# Swapping residues in a nanobody against a Polynucleobacter polyketide cyclase

The target is a polyketide cyclase / dehydrase and lipid transport protein from Polynucleobacter.

Target sequence: MRLIKTNIQFQAKFLSLIRVPMIFMSLPVFSQNTQHGVRTFNWIDAMKEMLLRGFHTIHSGSPVFKILFTLMALILSPYSRADQSSSPYDLKVSIDRVGAGFSIEASYIASVSQCEAYTFLTDYEDVRMTPGLIESKVKKREGNKVTIERLIEERVLLFPLRMHSVLEYTEQLNQGLNFVQTKGDSKVYSGSWRLKTGDKGVQVRYQAFLEPNSSVPKGVIEYFMKNNMQKSFENIAQAMDKNRDTLSLACR

Starting nanobody, numbered sequentially: QVQLVESGGGLVQAGGSLRLSCVVSGSISSNNLMGWYRQAPGKQRELVAAIKYGGKAVYVDSVKGRFTISKDNAKKTVYLQMNSLKPEDTADYFCNLRWWSGTYLEVWGQGTQVTVSS

In silico complex, binder last:
């Protein structure tokens, strides 16, 4: 737990120390080592050695320096996907800082029935919505209340981040869900999904409040959330649309 | 690159059985959905059965009780056990894999023919 938290803090501090122009070209600045079990690339040591070799003496176009800046631009270039977005789902995502946390809102339109959308959202043990999901188990069901335990492993840059949560869902058949974290690695996590049939299909609306349990500056968290949430909701919308055939079997 | 190879099709009499296999080559995430589809001549491809990562299966009504989908994760193989075959089960059978790796991905096999004679 502390090692993961420390690594996130270092990555955030490293990114804040390198404020360079966003003219980047190529991906292969970091050689990924092959995974022979536990071998990992320590990019922290690599960056430390580049700094020690005289950061100021290489401003004239060293290939290593240009490659490093190119990688940083690819990490910090979120807008190109938004500009090129032809979203067939009319996806809208908004993230606002509210007190000690973040208000997250998203909506999209899916070409599915309201029952099919609800079936997708209530398939709690399906790993399709969360890349890196190791385990998602229904622990308890009492009427319309469902308790879920989830274990997620995500990679932040080069480091795995392991997160645990226990969520309680309150179901409103074919209309939506409310959820709240009762245990886990966030200080606060709660929200809702709402479904409403409209002229163009089912409007799916997500609303949540998240207070992270992290010492990473909130501005850095917000920046990464804005980049990642757009992609995550695009994937959710696409998964809902592309899997209509399996979802419809529950709605006959 | 991920590829799917089906096998086990053939000619069988009505009431008989066949077992289809689909072998996955390549690296995929654990968050996947594998399924069998079929396409009879002149018809659209339709879902037959699908199995989720956790092993939960779904079936179209016309095959419930006769077909069983299963998987062997160590062999990276999905199976379709088809019992009590009927002439209307005659079709090309296709393996399908859907998963997430930064984006939604889907791969189809080339198919295996099943013919059920009366």
């Amino acid at each position: 737990m502390r090692l993961i938290k420390t690594n996130i803090q270092f990555q955030a501090k490293f990114l804040s120390l390198i404020r360079v122009p966003m003219i980047f070209m190529s991906l292969p600045v970091f050689s990924q080592n092959t995974q022979h079990g536990v071998r990992t690339f320590n990019w922290i040591d690599a960056m430390k050695e580049m700094l020690l070799r005289g950061f100021h003496t290489i401003h004239s176009g060293s290939p290593v320096f240009k490659i490093l800046f190119t990688l940083m631009a690819l990490i910090l270039s979120p807008y190109s996907r938004a500009d090129q977005s032809s979203s067939p789902y009319d996806l809208k995502v908004s993230i606002d800082r509210v007190g000690a946390g973040f208000s997250i809102e998203a909506s999209y339109i899916a070409s599915v029935s309201q029952c099919e959308a609800y079936t997708f959202l209530t398939d709690y043990e399906d790993v399709r919505m969360t890349p890196g999901l190791i385990e998602s188990k229904v622990k308890k069901r009492e009427g319309n209340k469902v308790t879920i335990e989830r274990l997620i492993e995500e990679r932040v840059l080069l480091f795995p981040l392991r997160m645990h949560s226990v969520l309680e869902y309150t179901e409103q058949l074919n209309q939506g869900l409310n959820f709240v974290q009762t245990k886990g690695d966030s200080k606060v996590y709660s929200g809702s999904w709402r479904l409403k049939t409209g002229d163009k299909g089912v409007q799916v609306r997500y609303q949540a409040f998240l207070e992270p349990n992290s010492s990473v500056p909130k501005g850095v968290i917000e920046y990464f959330m804005k980049n990642n949430m757009q992609k995550s909701f695009e994937n959710i919308a696409q998964a809902m649309d592309k899997n209509r055939d399996t979802l419809s079997l529950a709605c006959r | 690159q991920v590829q799917l190879v089906e096998s086990g099709g053939g000619l069988v009499q009505a009431g008989g059985s066949l077992r289809l296999s689909c072998v996955v080559s390549g690296s995929i995430s654990s968050n996947n959905l594998m399924g069998w589809y079929r396409q009879a001549p002149g018809k659209q491809r339709e879902l037959v059965a699908a199995i989720k990562y956790g092993g939960k299966a779904v079936y179209v009504d016309s095959v419930k009780g006769r077909f069983t989908i299963s998987k062997d994760n160590a062999k990276k193989t999905v199976y379709l056990q088809m019992n009590s075959l009927k002439p209307e089960d005659t079709a090309d059978y296709f393996c399908n894999l859907r998963w997430w790796s930064g984006t939604y991905l889907e791969v189809w096999g080339q198919g295996t023919q099943v013919t059920v004679s009366s």

None of these binders has been made or assayed, so every structure and binding effect is a prediction.

## 1. Y to D at position 104

With Y to D at position 104, the predicted interaction with the target is greatly weakened. In the binder's CDR3, Y104 rests against target residues Q238, A239 and K242, whereas the mutant cannot be placed reliably. A short, charged side chain probably cannot cover that helical surface as the ring does.

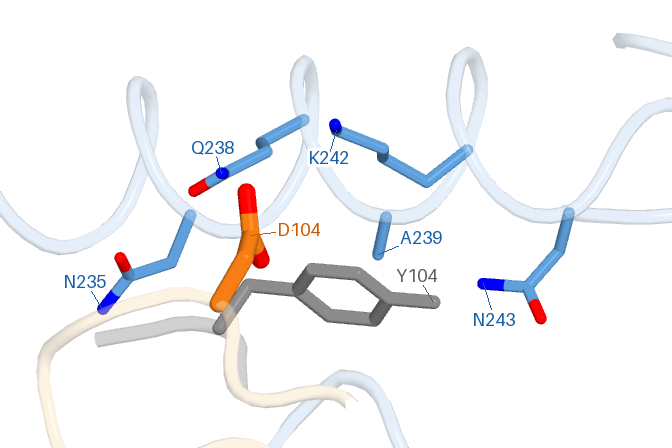
Y to D at position 104, overlaid on the parent pose, with the old side chain gray, the new one orange and target residues, including Q238, A239 and K242, blue. Dashes in these pictures mark polar contacts in a single prediction; the discussion ignores those that don't recur across predictions.

## 2. Y to M at position 59

The model suggests that Y to M at position 59 leaves affinity about where it was. Either CDR2 side chain only grazes target L249. Binder V58 picks up target T246, but the parent sequence stays.

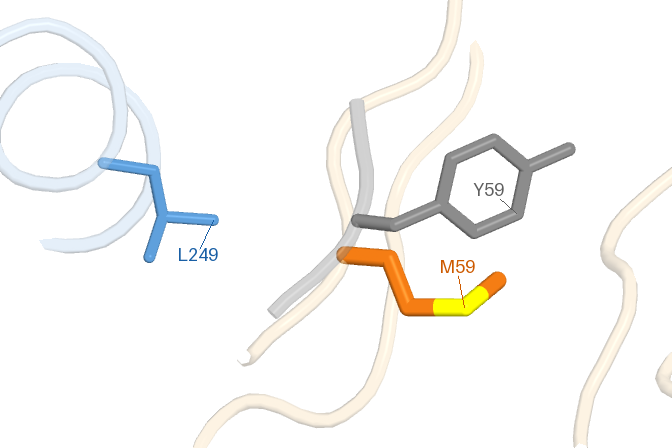
Y to M at position 59, beside target L249.

## 3. A to G at position 50

Once A to G at position 50 is made, the binder is expected to hold the target more loosely. This CDR2 swap removes a faint contact with target T246. That seems too little to explain the loss, so glycine's flexibility may contribute.

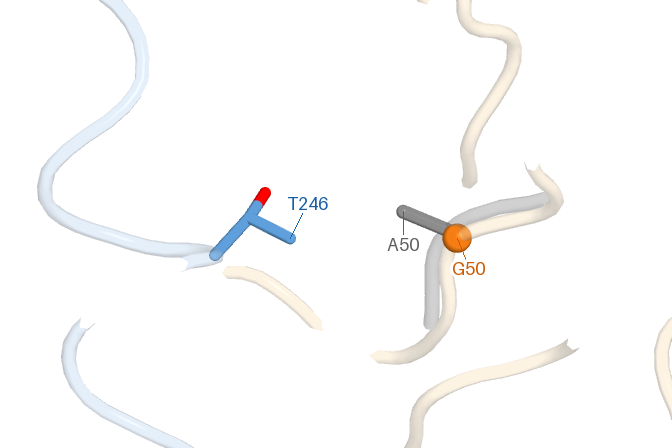
A to G at position 50, beside target T246.

## 4. Y to R at position 104

Quick pass on Y to R at position 104: it seems to hurt predicted binding badly. Packing against target Q238, A239 and K242 gives way to an uncertain pose. With both charges faring poorly, the missing ring is the likelier cause.

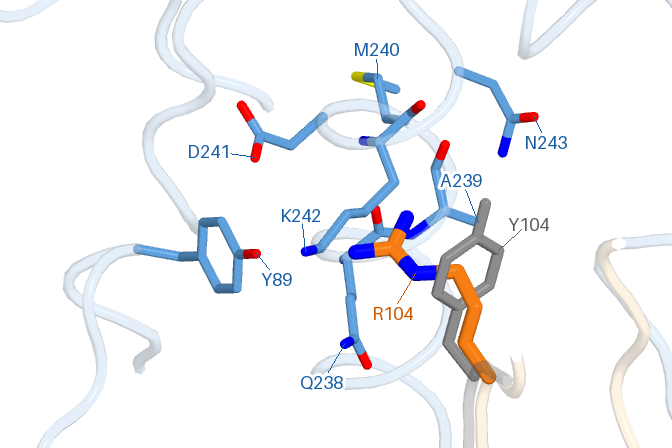
Y to R at position 104, overlaid on the parent pose near target Q238, A239 and K242.

## 5. R to Q at position 98, Y to V at position 104

When it comes to R to Q at position 98 plus Y to V at position 104, modelled binding gets much worse. In CDR3, Q98 hydrogen bonds to target R128 and N243 but lacks arginine's salt bridge to target D245, which also loses its bond to binder Y37. The smaller V104 reaches target A239 and K242 but not Q238. Either swap could be responsible.

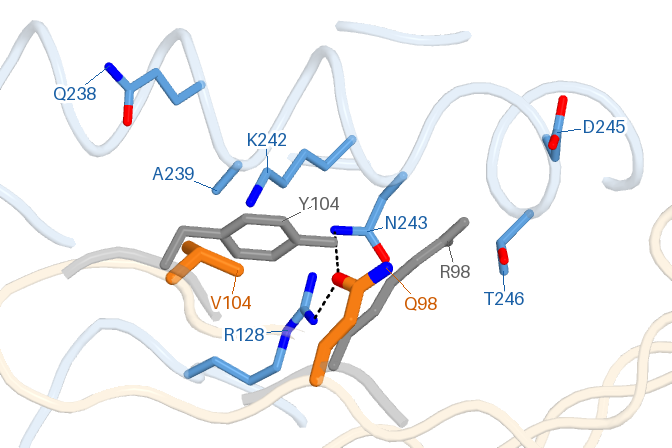
R to Q at position 98 and Y to V at position 104, near target R128, K242, N243 and D245.

## 6. G to K at position 102

G to K at position 102: probably a wash, by the prediction. In CDR3, glycine's backbone hydrogen bond to target K231 gives way to glancing contacts with target K231 and N235, so that bond looks dispensable.

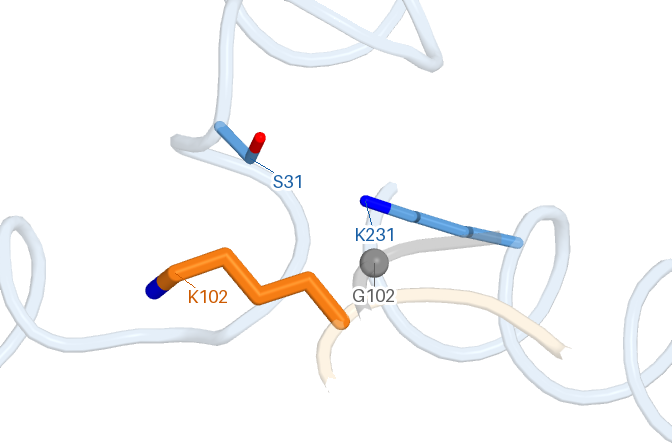
G to K at position 102, near target S31 and K231.

## 7. S to N at position 30, A to T at position 57

In the mutant with S to N at position 30 and A to T at position 57, the computed interaction is preserved. Position 30 in CDR1 loses a marginal contact with target L133, and position 57 in CDR2 has no lasting contact either way. Binder T103 gains a hydrogen bond to target N235, without evident benefit.

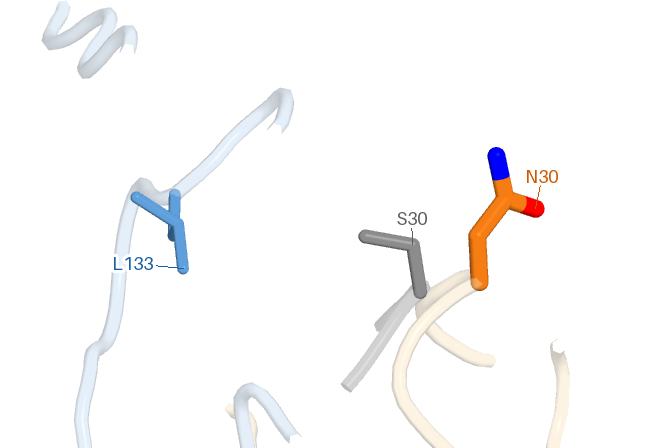
S to N at position 30, near target L133.

## 8. G to S at position 54

The model suggests that G to S at position 54 raises affinity. Glycine has no stable partner, while serine hydrogen bonds to target D126 through both backbone and side chain. The backbone of binder Y53 joins in. A small hydroxyl suits a carboxylate, and it plausibly pins CDR2 to this target loop. This mutant replaces the starting design as the parent sequence.

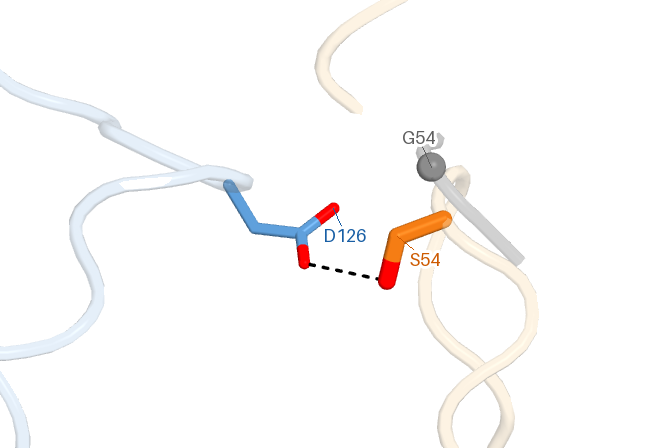
G to S at position 54, beside target D126.

## 9. I to L at position 28, R to E at position 98

With I to L at position 28 and R to E at position 98 in place, the binder is predicted to bind far more loosely. Neither residue at 28 engages the target. E98 only skims target K242 and N243, and target D245 loses both its salt bridge and its bond to binder Y37. I suspect the lost positive charge, though the swaps come together.

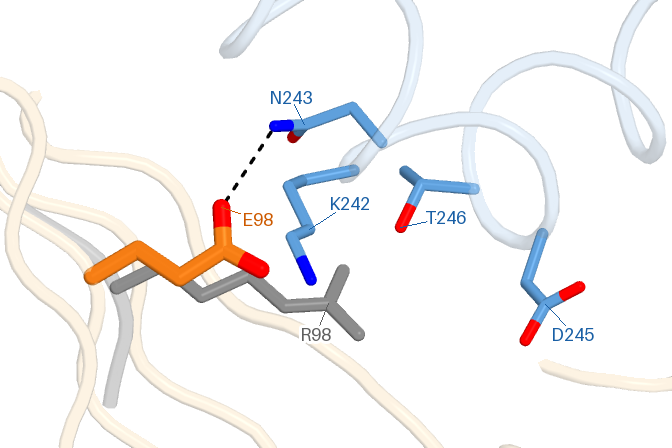
R to E at position 98, near target K242, N243 and D245.

## 10. Y to V at position 53

A quick look at Y to V at position 53: it seems neutral for predicted binding. The backbone bond to target D126 fades to a light touch. Binder W100 trades target R128 for P131, and binder L47 gains target D245, perhaps compensating. The swap is not kept.

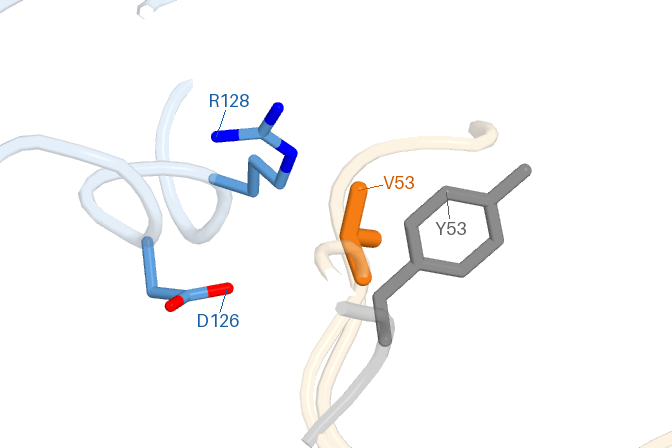
Y to V at position 53, near target D126 and R128.

## 11. V to I at position 58, W to Y at position 100

As for V to I at position 58 with W to Y at position 100, computed binding gets better. The larger I58 keeps valine's hydrophobic contact with target L249. In CDR3, W100 lies against target R128, N235 and A239, while Y100 meets M129, P131 and N235. Binder V60 also reaches target L249, and binder T103 hydrogen bonds to target N235. The credit cannot be divided, and both swaps enter the parent sequence.

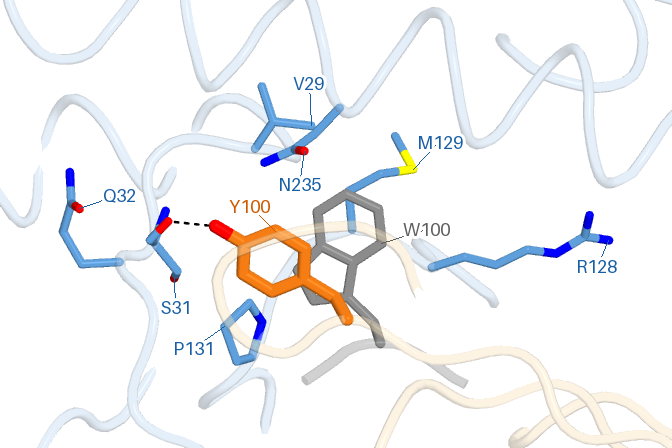
W to Y at position 100, near target R128, M129, P131 and N235.

## 12. R to V at position 98

R to V at position 98: a probable large impairment in the model. Arginine makes a salt bridge with target D245 and hydrogen bonds to target N243 and the K242 backbone. Valine merely leans on K242. The pose moves, and binder Y53 and S54 lose their backbone bonds to target D126. This lone swap suggests that arginine's reach and charge position the whole binder.

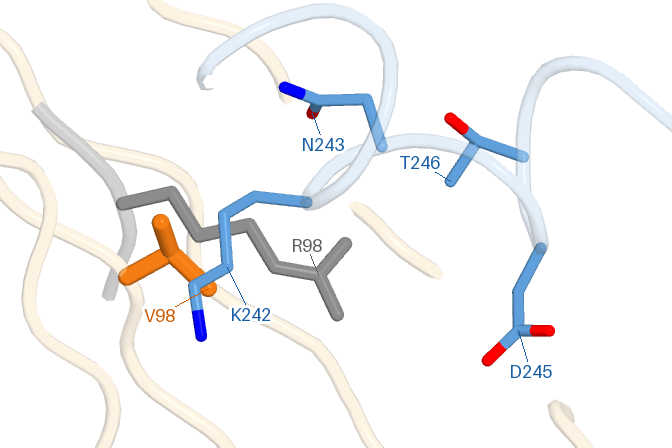
R to V at position 98, near target K242, N243 and D245.

## 13. Y to S at positions 53 and 104

In the mutant with Y to S at positions 53 and 104, the predicted interaction is much weaker. In the parent sequence, Y53 bonds to target D126, while Y104 contacts target R128, A239 and K242 and hydrogen bonds to N243. The mutant has no dependable pose. Earlier single swaps make position 104 the stronger suspect.

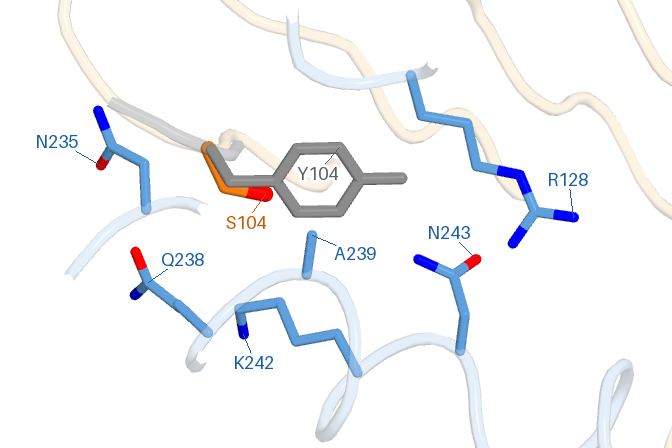
Y to S at position 104, overlaid on the parent pose near target R128, A239, K242 and N243.

## 14. N to E at position 31, Y to R at position 104

The model suggests that N to E at position 31 with Y to R at position 104 leaves affinity far lower. Binder N31 bonds to the backbone of target V127 and T130, but the mutant's placement is too uncertain to compare contacts. R104 is damaging alone in mutant 4, so we learn little about E31.

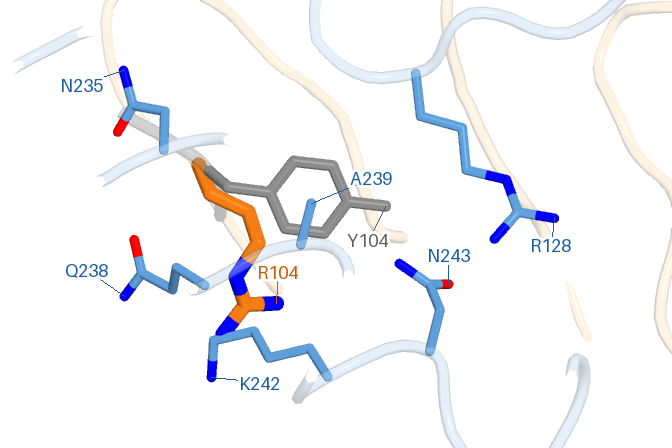
Y to R at position 104, overlaid on the parent pose near target R128, A239 and K242.

## 15. R to S at position 98, Y to Q at position 104

Once R to S at position 98 and Y to Q at position 104 are made, the expected grip is far looser. No trustworthy pose emerges. Presumably serine cannot replace the salt bridge to target D245, nor glutamine the ring against target A239 and K242.

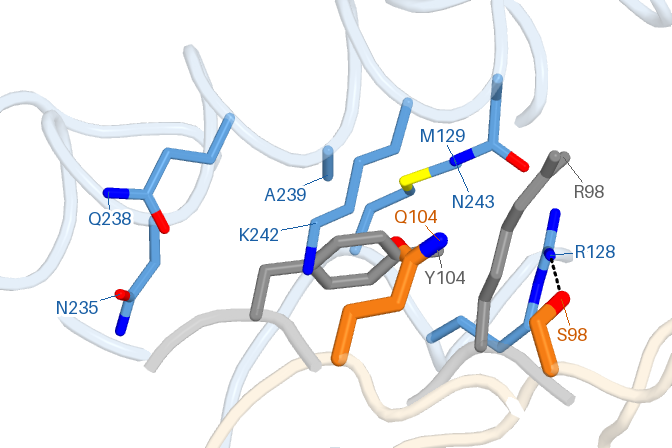
R to S at position 98 and Y to Q at position 104, overlaid on the parent pose near target A239, K242 and N243.

## 16. N to H at position 31, Y to M at position 53

Quick pass on N to H at position 31 with Y to M at position 53: it seems to help predicted binding. H31 gives up the bonds to target V127 and T130. M53 keeps the backbone bond to target D126 and adds packing against R128, which may suit its flexible chain. The binder shifts, with its Y100 leaving target P131 and N235 for A239 and a hydrogen bond to N243. Neither swap is isolated, and both join the parent sequence.

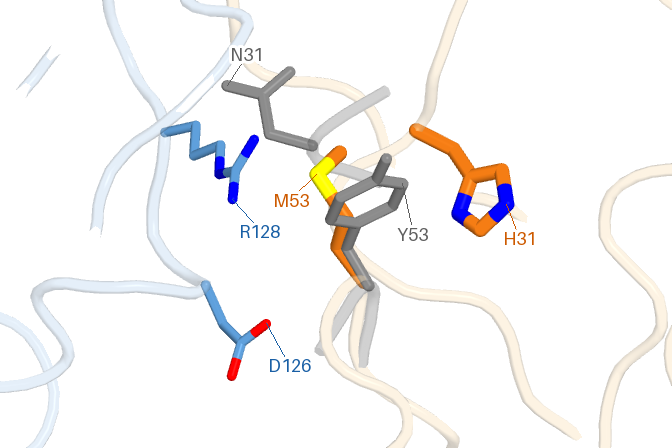
N to H at position 31 and Y to M at position 53, near target D126 and R128, with the old binder overlaid on the new pose.

## 17. S to R at position 30, Y to W at position 100

Now, with S to R at position 30 and Y to W at position 100, modelled binding gets worse. S30 has no regular partner, and R30 only brushes target L133 and I134. W100 keeps target M129 but trades A239 and the N243 hydrogen bond for target S31 and N235. The pose changes, separating binder M53 from target R128 and breaking binder G102's backbone bond to target M129. Losing tyrosine's hydroxyl may matter, but R30 could share the blame.

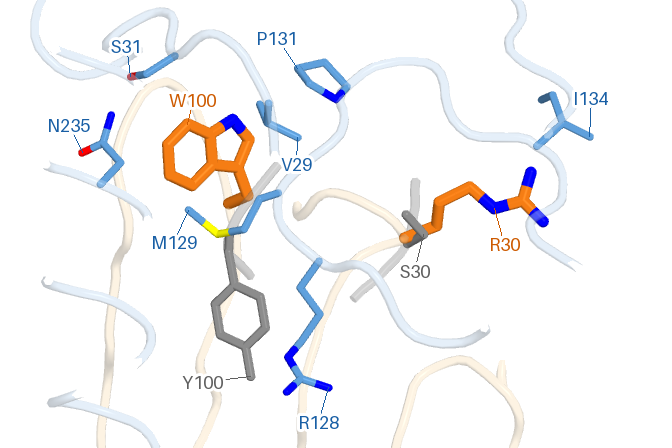
S to R at position 30 and Y to W at position 100, near target S31, M129, I134 and N235.

## What the predictions favor

Mutant 16 is the best overall, with a confidently modelled interface and far better predicted binding than the start. It carries H31, M53, S54, I58 and Y100.

Final sequence: QVQLVESGGGLVQAGGSLRLSCVVSGSISSHNLMGWYRQAPGKQRELVAAIKMSGKAIYVDSVKGRFTISKDNAKKTVYLQMNSLKPEDTADYFCNLRWYSGTYLEVWGQGTQVTVSS

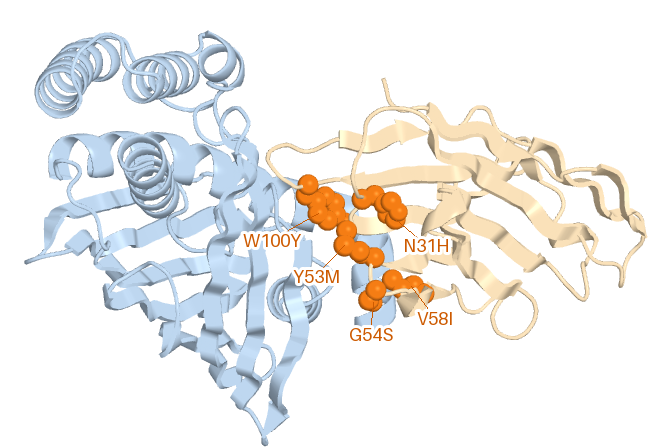
The final complex, with the target pale blue, the binder pale orange and side chains that differ from the start as orange spheres.

The predictions favor two CDR3 anchors on the target's helical surface: a long, positive R98 for target D245 and N243, and an aromatic Y104 across target Q238, A239 and K242. Framework Y37 also bonds to target D245, while the binder's hydrophobic L47, I58 and V60 cover target T246 and L249.

At the target's acidic loop, they favor a small hydrogen bond donor at binder position 54 for target D126, alongside the salt bridge from binder K52 to target D123. Binder M53 and Y100 also look suitable, though only from paired swaps.

Binder positions 59 and 102 tolerate the swaps tried. The predictions argue against glycine at 50 and, above all, against giving up R98 or Y104.